Client: How does a binder grip a surface where exposed hydrophobic side chains lie among acidic ones that prefer to stay in water? That is the problem at this site on a DUF4913 domain-containing protein from Clavibacter.

The target sequence is: MTDSEIPEDQEVAVDDAGTVVGGTALEPAGAGGADVDADPTVDDLFVEWVVEHCASVEYVWTEKRPSWCPEWWKHPEAVERLFALWTARTQAYANDEDLAAASSWWVYHWDHHAPILFDSRTGPFRNCNKELGHLYEVAGERTPLIDATRPPAGWARSAPSQ

The starting design, a 92-residue helical minibinder, is: LEELLELLREFLERVRDGPADSYAAFRARFRALKARYDHHHHHDENTDRLFSFVLIVVYALFALAKRGRRISDRFLESIAEEVREYVERYAQ

Consultant: In general, it has to cover the hydrophobic groups while leaving the charges solvated or paired. All the structures and outcomes here are computer predictions of binding, with nothing measured. The starting design has no reliable placement on the target.

Client: What happens with H41Y, in a binder loop?

Consultant: Computed binding goes up sharply, and the binder now takes a defined position. Y41 makes no consistent contact with the target, so the contacts don't explain the gain. This variant becomes the parent sequence, on which new substitutions are made and judged.

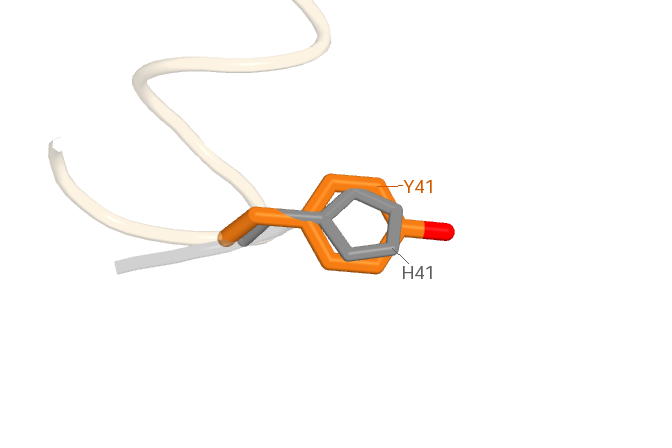
H41Y, with the old binder laid onto the new pose, the old side chain gray and the new orange; target residues, blue in close-ups, are too distant to appear. Here and below, any dashes link polar atoms that lie close in one sampled model; the text follows the consensus of the predictions, so the two can differ.

Client: What about R31H, I56L, A60S and R70P together?

Consultant: That variant is predicted to bind better, and all four are carried forward. On binder helix 3, S60 keeps alanine's contact with target L45 and adds a hydrogen bond to target W86, while L56 covers target W86, T87 and T90 as isoleucine does. Loop residue 70 moves from target V21 to T24 and A25, gaining a backbone hydrogen bond with L26. On helix 2, H31 gives up a salt bridge to target D96. The new hydrogen bonds may outweigh that loss, but no substitution can be credited alone.

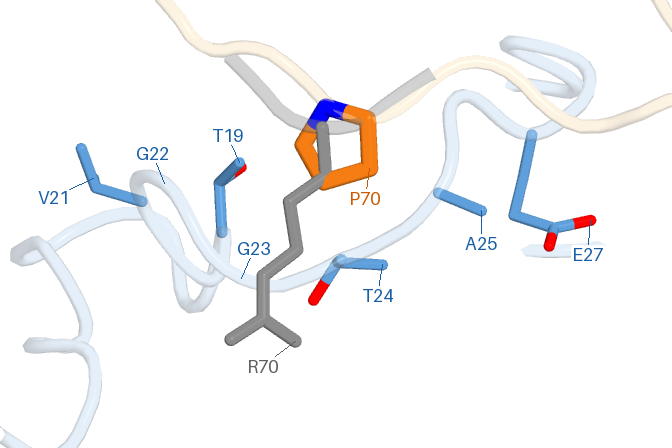
R70P beside target residues including V21, T24 and A25.

Client: And I79V, on helix 4?

Consultant: It is predicted to bind more weakly, so the parent sequence stands. I79 rests against target T41 and V42, which valine, one carbon smaller, only grazes. Binder S78 also loses its hydrogen bond to the backbone of target P40. In this setting, the smaller side chain seems to loosen the fit.

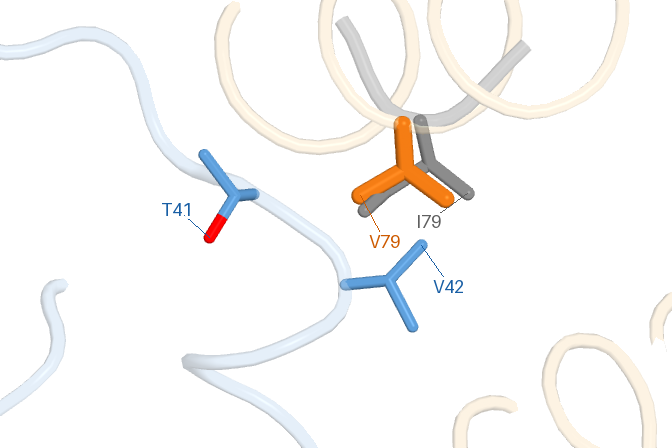
I79V with target T41 and V42.

Client: How do L55M, L56V, V57Y and F75M fare?

Consultant: They are predicted to impair binding severely, leaving no dependable complex, and are dropped. In the parent sequence, L55 meets target A94, L56 the patch around W86, and V57 target V42, while F75 on helix 4 lies against target L26, P40, D44 and L45. The replacements are still largely hydrophobic, which suggests that shape matters too, though the blame can't be apportioned.

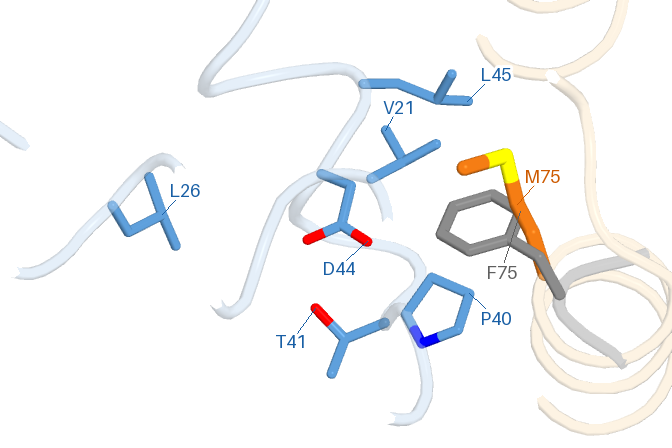
F75M among target residues including L26, P40, D44 and L45.

Client: What does F62A do on helix 3?

Consultant: It is predicted to be harmless, with no real gain, so F62 stays. Neither side chain has a lasting contact with the target, which probably explains why the ring is dispensable. Binder L64 picks up a contact with target L26, to no evident benefit.

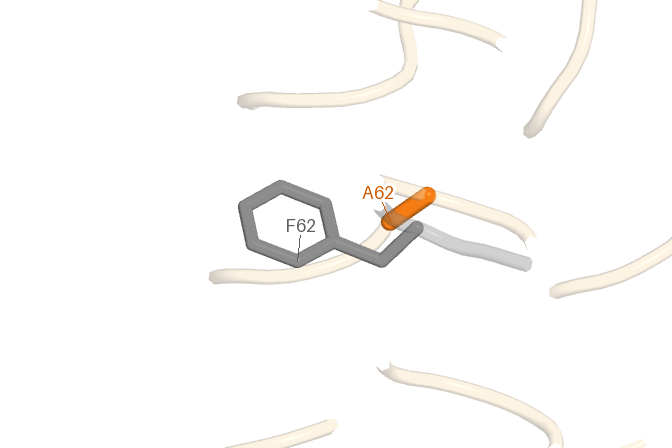
F62A, with no target residue near enough to draw.

Client: And F53K, on the same helix?

Consultant: Computed binding goes down steeply, and the variant, which has no credible placement, is set aside. F53 covers target V42. Valine offers a charged amine nothing to pair with, so lysine is probably a poor substitute for the ring.

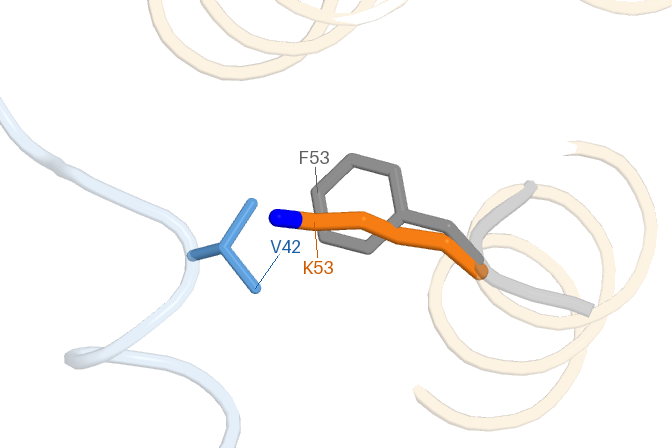
F53K near target V42, with the variant laid onto the earlier design's pose.

Client: Suppose R29K, H39A, Y59D and S60A come together.

Consultant: Predicted binding is about the same, and none is kept. Positions 29 and 39 on helix 2 have no regular target partner. Y59 spans target T90, Y93 and A94, whereas D59 reaches only T90. A60 still touches target L45 but cannot hydrogen-bond to W86. Those lost contacts appear expendable in this combination, although compensation by the other substitutions is possible.

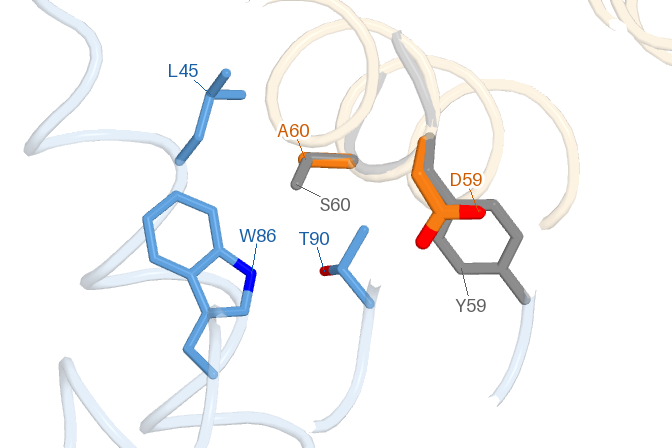
Y59D and S60A with target L45, W86 and T90, the old binder laid onto the new pose.

Client: What comes of S78Y, on helix 4?

Consultant: It is predicted to bind worse, so serine stays. S78 touches target P40 and hydrogen-bonds to its backbone. Tyrosine still touches P40 but bonds to and leans on target D39, and binder P70 loses its backbone bond with target L26. The larger ring may make its contacts at the expense of the surrounding fit.

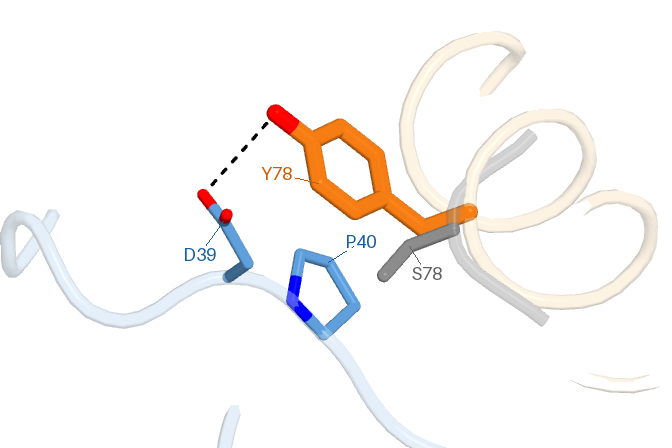
S78Y with target D39 and P40.

Client: How about Y23L, F53Y, R69F and F75L?

Consultant: The set is predicted to be very harmful and is discarded, with no trustworthy complex to inspect. In the parent sequence, loop residue R69 forms salt bridges with target E48 and E52, which phenylalanine cannot do. F53Y adds a hydroxyl to the ring covering target V42, and F75L removes a ring from beside target P40 and L45. Y23 on helix 2 only brushes target A94. Any of these could contribute.

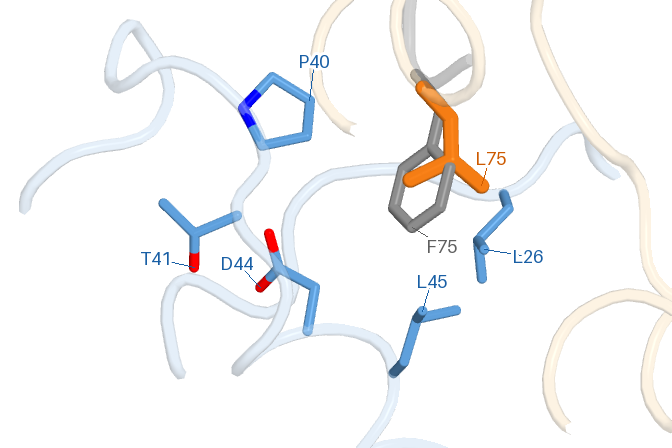
F75L with target L26, P40, T41, D44 and L45, the variant laid onto the earlier design's pose.

Client: And L55T with L56R?

Consultant: This pair is predicted to bind far more weakly, with no settled position, so both leucines remain. L55 contacts target A94, and L56 sits against target W86, T87 and T90. Polar and charged replacements plausibly spoil that nonpolar packing, though their effects aren't separated.

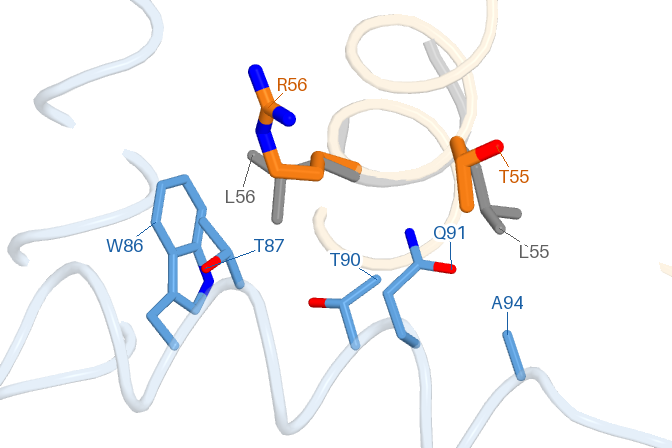
L56R and L55T with target W86, T87, T90, Q91 and A94, the variant laid onto the earlier design's pose.

Client: What about L61F combined with I79V?

Consultant: Together they are predicted to improve binding, and both enter the parent sequence. F61 on helix 3 meets target L45, as leucine does, while V79 touches target T41 but no longer V42. Because I79V alone is unfavorable on the same parent sequence, the gain points to L61F, whose broader ring may fit better against L45. Whether valine is useful alongside it is unknown.

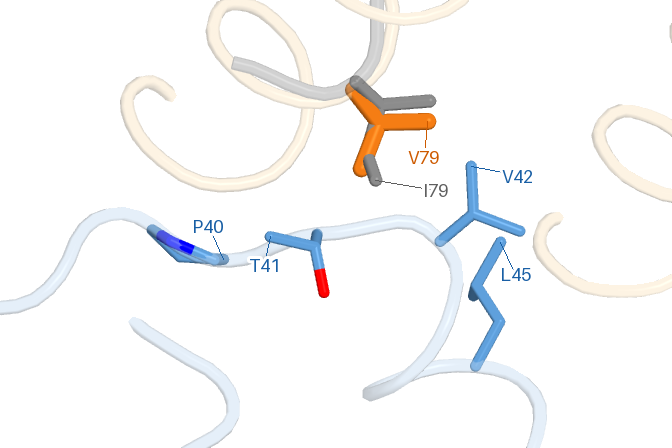
I79V with target P40, T41, V42 and L45.

Client: How does Y59D do when paired with E85R?

Consultant: Computed binding goes down a long way, no reliable complex emerges, and neither is kept. The tyrosine over target T90, Y93 and A94 is gone, while E85 on helix 4 has no stable target contact to lose. Y59D is tolerated in the earlier combination, so the cause could be the charge reversal at 85, the different background, or both.

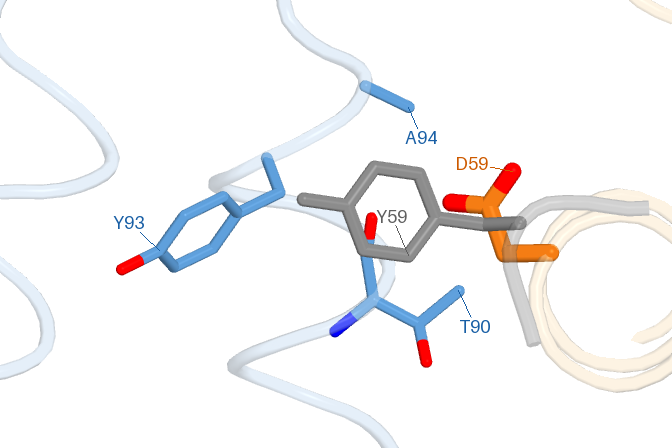
Y59D with target T90, Y93 and A94.

Client: And G18A with R89A?

Consultant: Computed binding holds about level, and the parent sequence is unchanged. Neither loop position 18 nor position 89 on helix 4 engages the target consistently, before or after. Binder L64, R69 and P70 gain contacts with target A29, including a backbone hydrogen bond from P70, so extra contacts need not mean a better prediction.

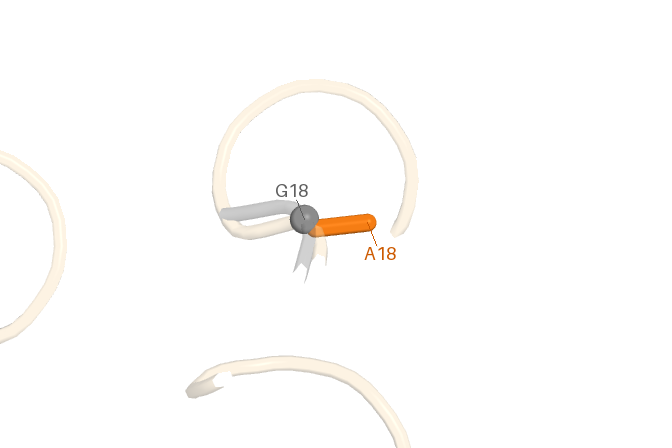
G18A, with the old binder laid onto the new pose and no target residue within drawing range.

Client: What do E2R and S52L give?

Consultant: The variant is predicted to bind much worse, lacks a convincing placement, and is dropped. E2 on helix 1 has no persistent target contact, and S52 on helix 3 just skims target Q91. Leucine might crowd that spot, but these sparse contacts don't establish a cause.

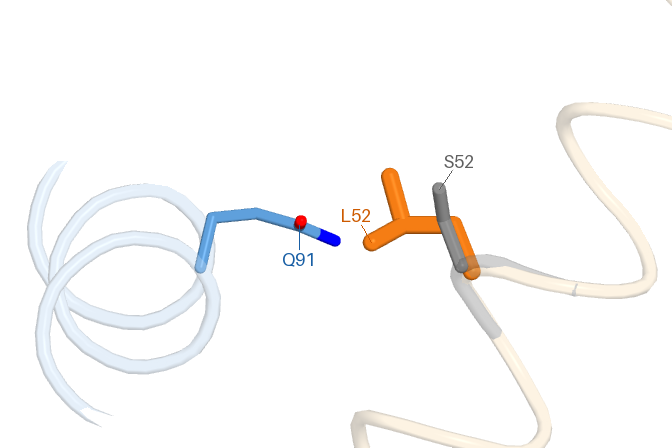
S52L near target Q91, with the variant laid onto the earlier design's pose.

Client: What of Y59M, R74H, F75Y and S78D?

Consultant: They are predicted to impair binding greatly, leaving the binder's position uncertain, and none is adopted. On helix 4, R74 forms a salt bridge with target D39 and hydrogen-bonds to the backbone of D37 and A38. Histidine, shorter and mostly neutral, is unlikely to do the same. D78 brings negative charge near that acidic loop, Y75 adds a hydroxyl to the ring against target P40, D44 and L45, and M59 removes the ring by target Y93. The fault may be shared.

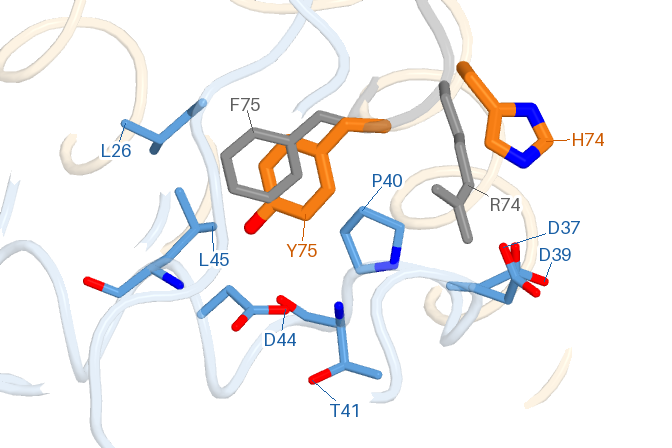
F75Y and R74H with target residues including D37, D39, P40 and D44, the variant laid onto the earlier design's pose.

Client: How does F53K behave in the current parent sequence?

Consultant: Again it is predicted to bind far more weakly, and F53 stays. This time the binder shifts, and lysine scarcely reaches target V42. Binder S60 loses its hydrogen bond to target W86, and R69 its salt bridge to target E52. The phenylalanine therefore seems to help hold distant parts of the interface in register.

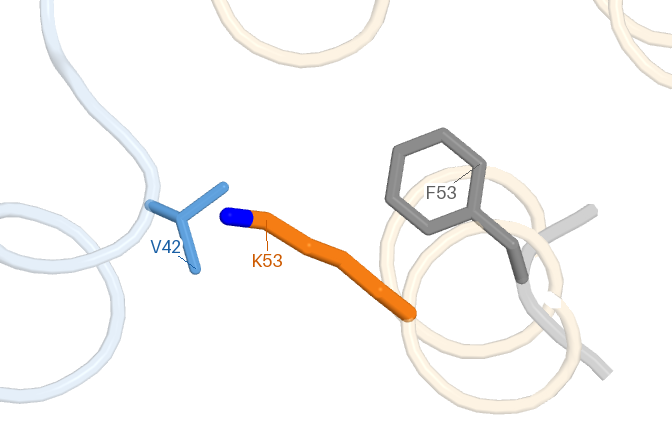
F53K with target V42.

Client: And R14H with R27L?

Consultant: That pair is predicted to be strongly harmful, yields no well-defined complex, and is not kept. R14 on helix 1 has no regular target partner. R27 on helix 2 forms a salt bridge with target D96 and a hydrogen bond to the backbone of A94, and leucine's side chain can make neither. R27L is thus the likelier cause, though it isn't isolated.

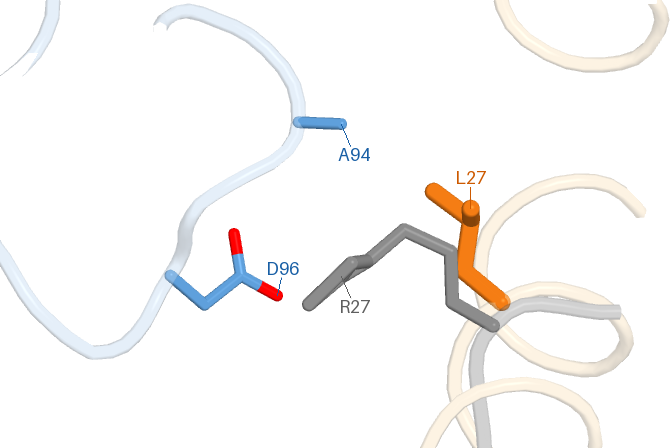
R27L with target A94 and D96, the variant laid onto the earlier design's pose.

Client: Which design comes out best overall?

Consultant: The one carrying R31H, H41Y, I56L, A60S, L61F, R70P and I79V. It has a confidently modelled interface and is predicted to bind far more tightly than the start.

Its sequence is: LEELLELLREFLERVRDGPADSYAAFRARFHALKARYDHHYHHDENTDRLFSFVLLVVYSFFALAKRGRPISDRFLESVAEEVREYVERYAQ

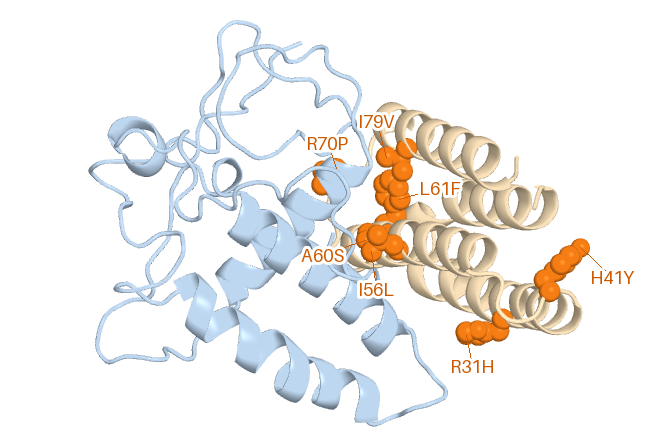
The whole final complex, with the target pale blue, the binder pale orange and side chains that differ from the start as orange spheres.

Client: So what does this target want from a binder?

Consultant: The predictions favor a closely fitted hydrophobic face on helices 3 and 4. Binder F53, V57, F61 and F75 cover the target around P40, V42 and L45, while L55, L56 and Y59 cover the helical face from W86 to A94. The case for phenylalanine is clearest at 53 and 61. Small side chains suit 60 and 78, although the S60 hydrogen bond and the Y59 ring can be spared in one combination. Tyrosine at 41 is favored for reasons the contacts don't reveal.

Around that face, the predictions favor arginines facing the target's acids: R27 with D96, R69 with E48 and E52, and R74 with D39, though the evidence comes from contacts and grouped substitutions. They argue against lysine at 53, tyrosine at 78 and shortening 79 without F61, and, less certainly, against polar residues at 55 and 56 or the loss of those arginines.